# Side-chain chemistry of a minibinder against a phage portal protein

This site on the phage portal protein from Bacillota posed a problem of mixed chemistry. Aromatic and aliphatic side chains lay among arginines, amides and acids, spread over strands and loops, so a binder had to cover nonpolar surface without stranding polar groups away from water.

Target sequence: MDIYLSINNREQVIRLPVVPKEIKIQSDMDNTTFNTITLGDIKLIGLPALKTVSIQSFFPQQEYSFTRDKTYKGWEYVEIIVAWKARREPIRLIITETPINMACTIESFEYGPQDGTGDVYYTLSLSEFKFVQLEQRSV

Starting minibinder, 88 residues: HHDPEIDRQILRGEAADFAESVVEAFRERGYISAAEHARYRRKIERLRSEGVSSRDVARLMRDFFEENRDRLSDRAYRNAMDYVRALQ

All structures and effects on binding described here were computed, and none was tested experimentally.

The starting design bound in the model mainly through helix 1. Its Ile6 rested on target Tyr4, its Gln9 and Ile10 met target Ile94, and its Glu14 and Asp17 paired with target Arg92. Farther along, the helix lay against the target loop containing Phe131. Each mutant was made from the running best, and every substitution was in the binder.

1. Glutamine in place of Glu14 and arginine in place of Ser21, both in helix 1, were expected to reduce affinity greatly. Glu14 had formed salt bridges with target Arg92 and Arg137, and Ser21 had sat against target Phe131. The mutant could not be placed reliably on the target. Removing an acid and adding a bulky cation near a basic surface could both have hurt, and the starting design remained the running best.

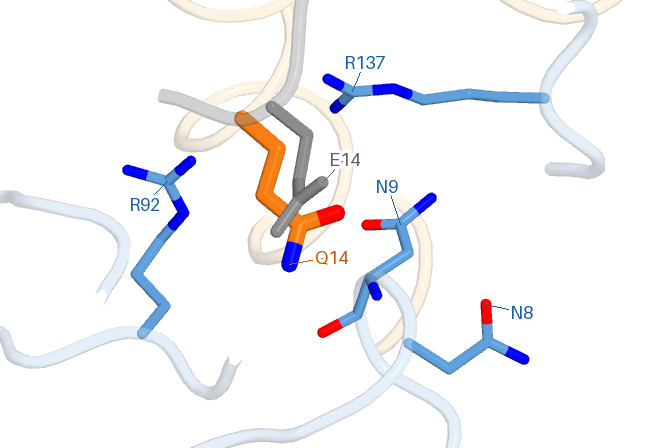
Glutamine (orange) in place of Glu14 (gray), overlaid on the earlier pose, with target Asn9, Arg92 and Arg137 in blue. Here and below, any dashes link polar atoms that lie close in one sampled model; a bond that most other predictions lack is treated as absent in the text.

2. With glutamine in place of His1 at the amino terminus, tyrosine in place of Phe18 in helix 1 and glutamate in place of Asn79 in helix 4, the modelled interface improved. Phe18 had leaned on target Arg137, whereas Tyr18 only grazed target Gln133. Glu79 brushed target Val139, and position 1 stayed free. The binder shifted, so that its Ser21 hydrogen-bonded to target Gln133 and its Val22 left target Leu134 for that same glutamine. The gain may have come from this reseating, and all three substitutions were carried forward.

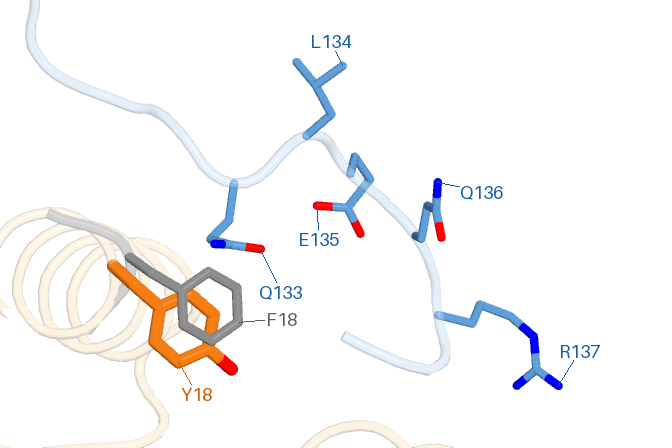
Tyrosine in place of Phe18, beside the target segment from Gln133 to Arg137.

3. Methionine in place of Glu14 and glutamine in place of Glu28, both in helix 1, made the modelled interface deteriorate. Met14 still touched target Asn9 but could not keep the salt bridge to target Arg92. The pose moved, and binder Gly13 lost its backbone hydrogen bond to that arginine. A new salt bridge from binder Glu20 to target Lys130 apparently did not compensate. Position 28 made no lasting contact, and neither substitution was kept.

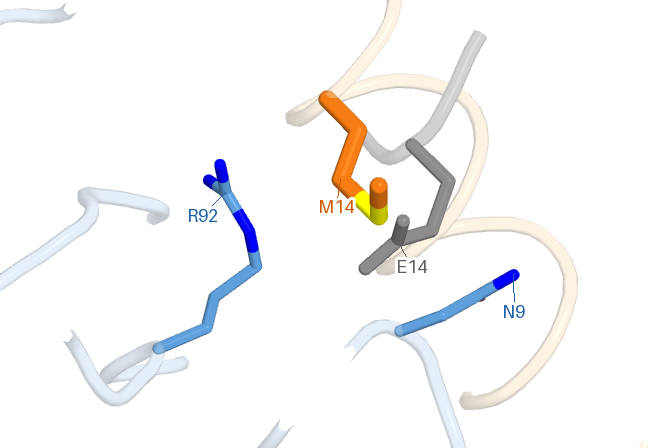
Methionine in place of Glu14, with target Asn9 and Arg92.

4. Proline in place of Asp3 in the opening loop, leucine in place of Gln9 in helix 1 and methionine in place of Glu14 were together expected to enhance affinity. Pro3 settled on target Tyr4, where aspartate had found no partner. Leu9 preserved the contact with target Ile94 and the backbone hydrogen bond to target Asn101. Met14 again gave up the salt bridge, and binder Gly13 again lost its hydrogen bond. Better nonpolar matching at positions 3 and 9 plausibly outweighed those losses, and this mutant became the running best.

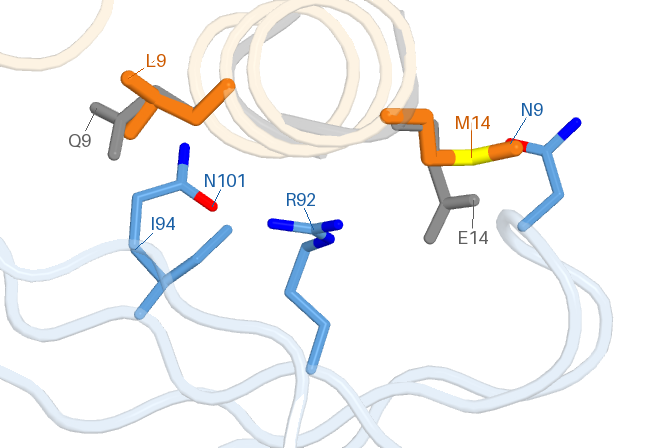
Leucine in place of Gln9 and methionine in place of Glu14, with target Asn9, Arg92, Ile94 and Asn101.

5. Glutamine in place of Glu28, paired with glycine in place of Asp70 in helix 3, left predicted affinity essentially unchanged. Neither position engaged the target before or after, which probably explained the tolerance. The running best stood.

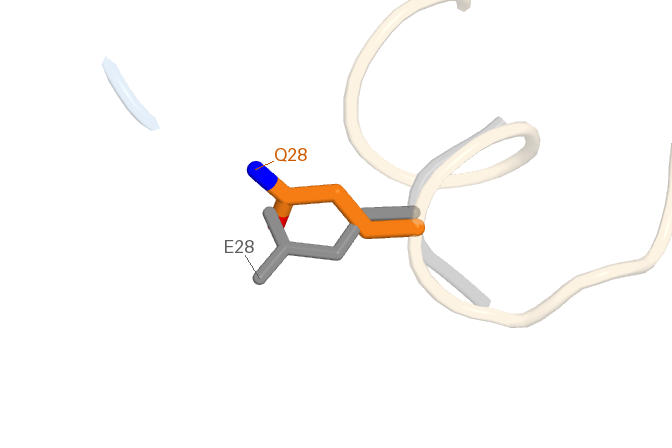
Glutamine in place of Glu28, with no target residue near enough to show.

6. A mutant with glycine in place of Ser21, isoleucine in place of Val52 in a loop and glutamate in place of Asp74 in helix 4 had lower predicted affinity. Ser21 had fitted against target Phe131 and hydrogen-bonded to target Gln133, but glycine scarcely reached either. The other two positions made no stable contact, so the missing serine was the likeliest cause, despite a new contact between binder Met14 and target Val139. The mutant was dropped.

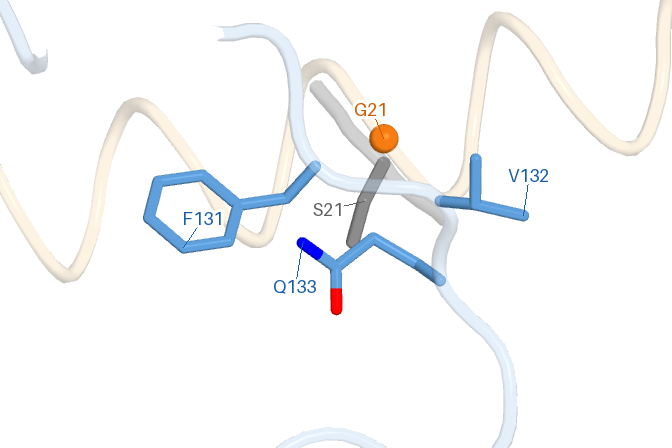
Glycine in place of Ser21, with target Phe131, Val132 and Gln133.

7. With aspartate in place of both Leu9 and Ile10, and methionine in place of Asp17, all in helix 1, the modelled interface deteriorated severely. Leu9 had covered target Ile94, Ile10 had nestled among target Asn9, Arg10 and Arg92, and Asp17 had paired with that last arginine. No dependable pose emerged, and nothing was retained. Burying carboxylates is costly, and doing so while removing a salt bridge probably compounded the damage.

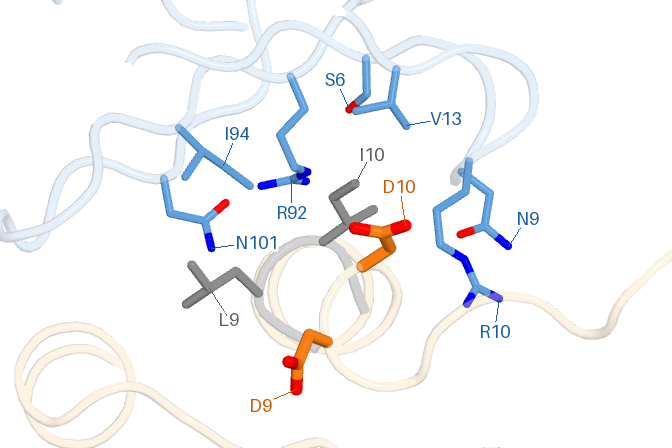
Aspartate in place of Leu9 and of Ile10, overlaid on the earlier pose, with target Asn9, Arg10, Val13, Arg92, Ile94 and Asn101.

8. Glutamine in place of Glu28 and glutamate in place of Arg41 in helix 2 made no appreciable difference to predicted affinity and were not adopted. Both positions stayed off the target, although binder Ile10 regained a contact with target Val13. Since Gln28 had now been tolerated twice, Met14 looked the more likely liability in mutant 3.

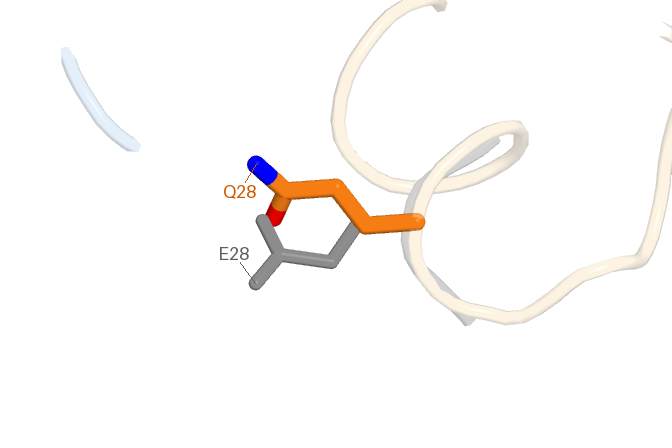
Glutamine in place of Glu28, too far from the target for any of its residues to appear.

9. Glycine in place of Ser21, arginine in place of His37 in helix 2 and glutamate in place of Asp56 in helix 3 were expected to reduce affinity. Positions 37 and 56 had no settled partners. Gly21 again lost the hydrogen bond to target Gln133 and most of the contact with target Phe131, and binder Ala25 came away from the glutamine too. The running best was unchanged.

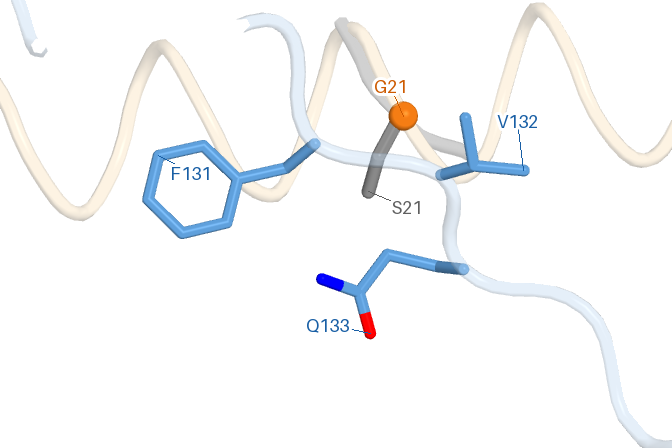
Glycine in place of Ser21, facing target Phe131 through Gln133.

10. When glycine stood in place of both Ser21 and Asp70, the modelled interface deteriorated, and the mutant was set aside. The lost contacts matched those of mutant 9. Because Gly70 had been tolerated in mutant 5, the evidence pointed to position 21, where glycine removed a hydroxyl and a packing surface and may also have loosened the helix.

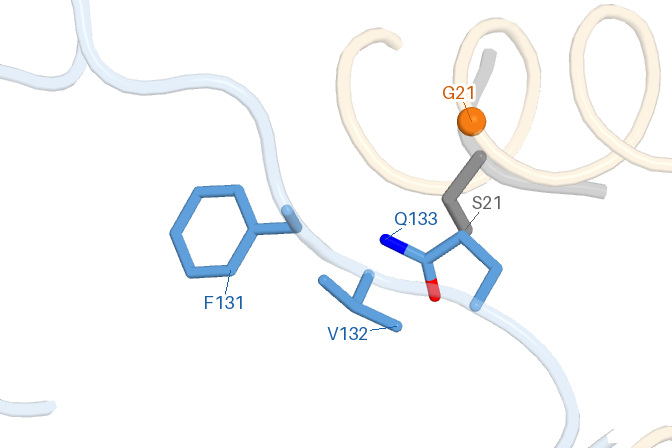
Glycine in place of Ser21, alongside target Phe131, Val132 and Gln133.

11. Valine in place of Ile6 and alanine in place of Val22, both in helix 1, were expected to reduce affinity. Val6 still reached target Tyr4, but Ala22 lost the packing against target Gln133 and only skimmed target Leu134. Each substitution removed nonpolar bulk, so either could have loosened the fit. Neither was kept.

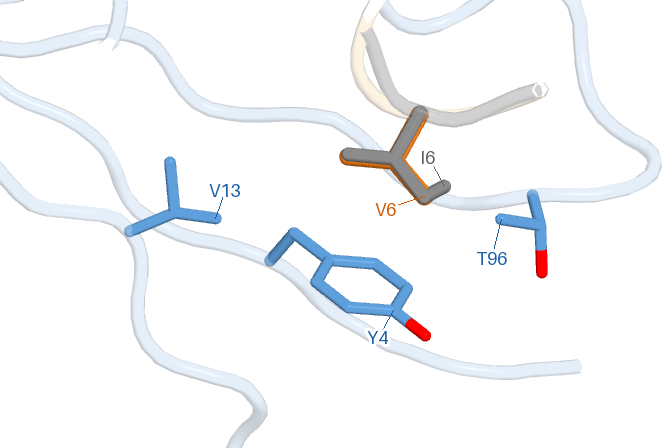
Valine in place of Ile6, with target Tyr4, Val13 and Thr96.

12. Helix 1 received valine in place of Leu11, glutamate in place of Met14 and asparagine in place of Ser21, and predicted affinity fell sharply. Val11 stayed on target Arg10, while Glu14 exchanged contact with target Asn9 for the old salt bridge to target Arg92. Asn21 touched target Phe131 but lacked the hydrogen bond to target Gln133. Binder Val22 also left that glutamine, and binder Ile10 left target Arg92. The restored charge pair evidently could not offset the other changes, and the mutant was discarded.

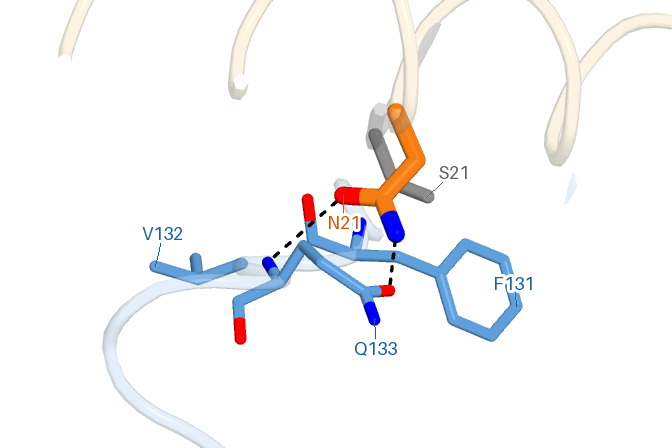
Asparagine in place of Ser21, with target Phe131, Val132 and Gln133.

13. With glutamine in place of both Leu11 and Arg12, and asparagine in place of Gly13, all in helix 1, the modelled interface deteriorated markedly. Gln11 still lay on target Arg10. Position 12 lost a faint contact with target Asn101, and Asn13 now pressed on that residue, which glycine had only grazed. These modest differences did not explain so large a loss, although crowding at position 13 was one possibility. The running best held.

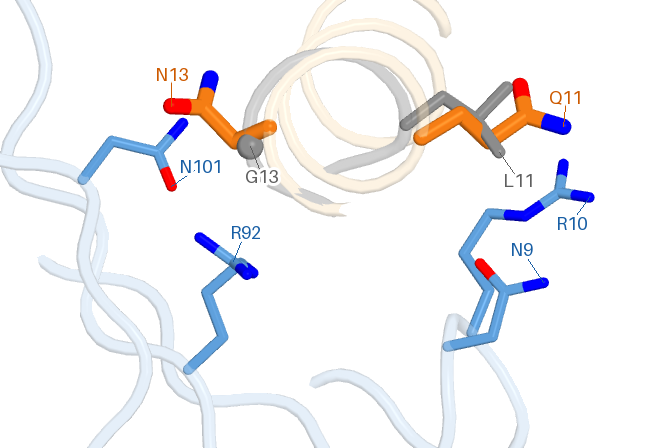
Glutamine in place of Leu11 and asparagine in place of Gly13, with target Asn9, Arg10, Arg92 and Asn101.

14. Phenylalanine in place of both Pro3 and Asp7, with isoleucine in place of Leu11, was expected to reduce affinity drastically. Pro3 had rested on target Tyr4, while Asp7 and Leu11 in helix 1 had both contacted target Arg10, the aspartate through a salt bridge. The mutant had no trustworthy placement and was not pursued. Two large rings may have been hard to accommodate, particularly with the charge pair gone.

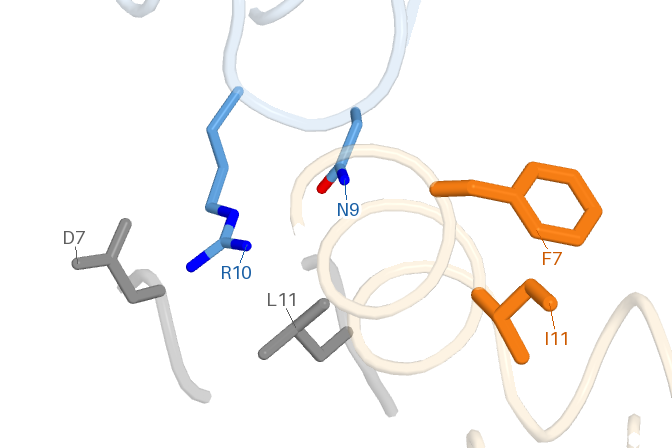
Phenylalanine in place of Asp7 and isoleucine in place of Leu11, overlaid on the earlier pose, with target Asn9 and Arg10.

15. Isoleucine in place of both Lys43 in helix 2 and Glu50 in the following loop was expected to enhance affinity greatly. Glu50 had lacked a regular partner, but Ile50 lay against target Thr98 and Pro99, whose methyl group and ring suit an aliphatic side chain. Elsewhere, binder Arg29 gained a hydrogen bond to the backbone of target Gln133, and binder Ser73 gained one to target Glu135, while binder Ile10 left target Arg92. Ile43 stayed off the target but could have acted through the fold. Both substitutions entered the running best.

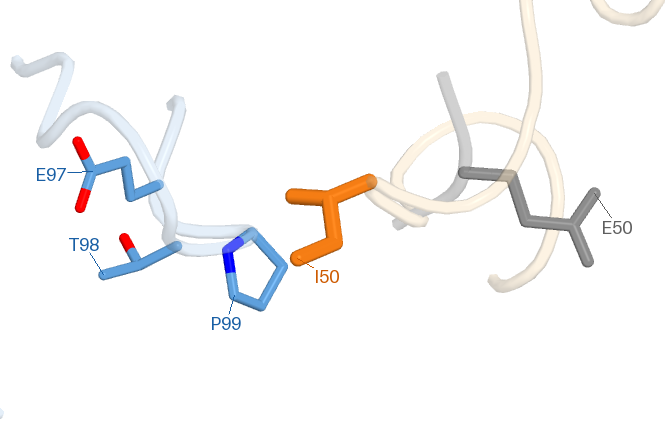
Isoleucine in place of Glu50, with target Glu97, Thr98 and Pro99.

16. Phenylalanine in place of Tyr18, methionine in place of Arg41 and glutamate in place of Ile50 caused the modelled interface to deteriorate. Position 18 still just brushed target Gln133, and position 41 remained free. Glu50 traded the nonpolar packing for a hydrogen bond to the backbone of target Glu97. Binder Arg48 bonded to the backbone of target Asn101 but approached the like charge of target Arg92, and binder Val22 and Arg29 released target Gln133. This supported a role for Ile50 without isolating it, and the running best stayed.

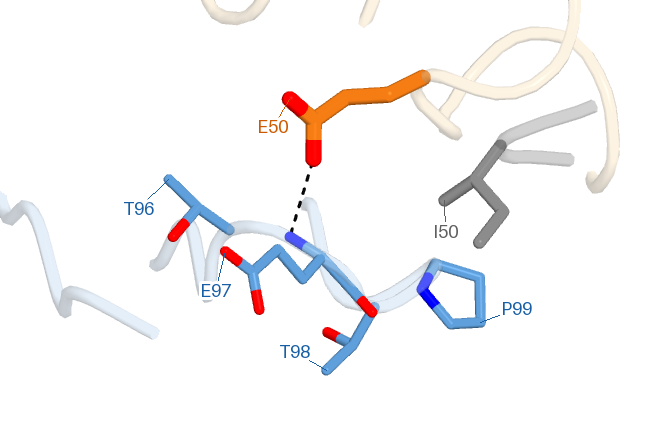
Glutamate in place of Ile50, with target Thr96 through Pro99.

17. Glutamine in place of Ala25 in helix 1, with asparagine in place of both Arg48 in helix 2 and Ile50, was expected to reduce affinity steeply. Gln25 kept its contact with target Gln133 and added hydrogen bonds to the backbone there and at target Leu134. Position 48 remained marginal, but Asn50 lost hold of target Thr98 and Pro99. Binder Val22, Arg29 and Ser73 also lost contacts with target Gln133 or Glu135. The new hydrogen bonds apparently could not repay these losses, and the mutant was rejected.

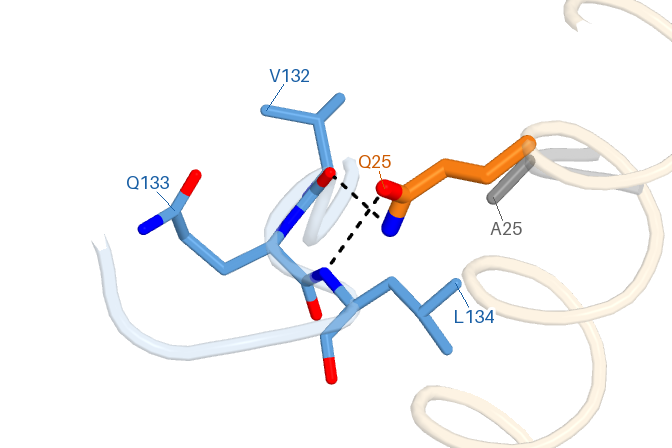
Glutamine in place of Ala25, with target Val132, Gln133 and Leu134.

Mutant 15 was the best design overall, with a confidently modelled interface and a predicted affinity far better than at the start. It carried Gln1, Pro3, Leu9, Met14, Tyr18, Ile43, Ile50 and Glu79.

Final sequence: QHPPEIDRLILRGMAADYAESVVEAFRERGYISAAEHARYRRIIERLRSIGVSSRDVARLMRDFFEENRDRLSDRAYREAMDYVRALQ

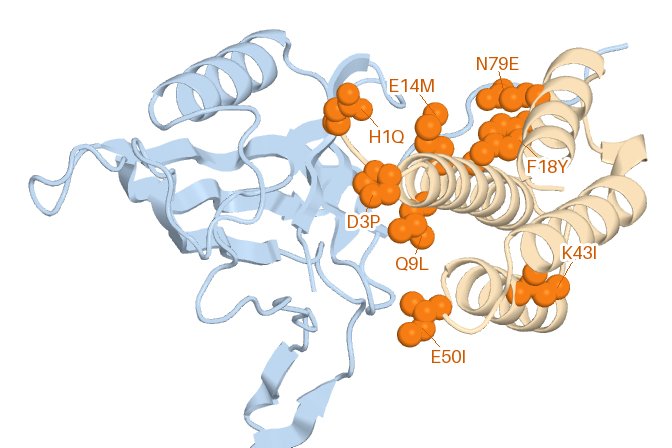
The final complex, with the target in pale blue, the binder in pale orange and side chains that differ from the start as orange spheres.

The predictions favored a binder whose first helix and adjoining loop offered a largely nonpolar face: Pro3 and Ile6 on target Tyr4, Leu9 and Ile10 on target Ile94, and Leu11 along target Arg10. Acids flanked this face, with binder Asp7 beside target Arg10 and binder Asp17 paired with target Arg92. The additional salt bridge from position 14 was dispensable when Pro3 and Leu9 were present. Along the target loop from Phe131 to Gln136, the favored binder kept serine at 21, valine at 22 and alanine at 25, with polar contacts from its Arg29, Ser73 and Arg75. An aliphatic side chain at binder position 50 extended the interface onto target Thr98 and Pro99.

The predictions disfavored glycine at binder position 21 most consistently. With less certainty, because the substitutions came in groups, they also argued against larger residues at 13 and 21, acids at 9 and 10, aromatic rings at 3 and 7, smaller side chains at 6 and 22, and polar ones at 50.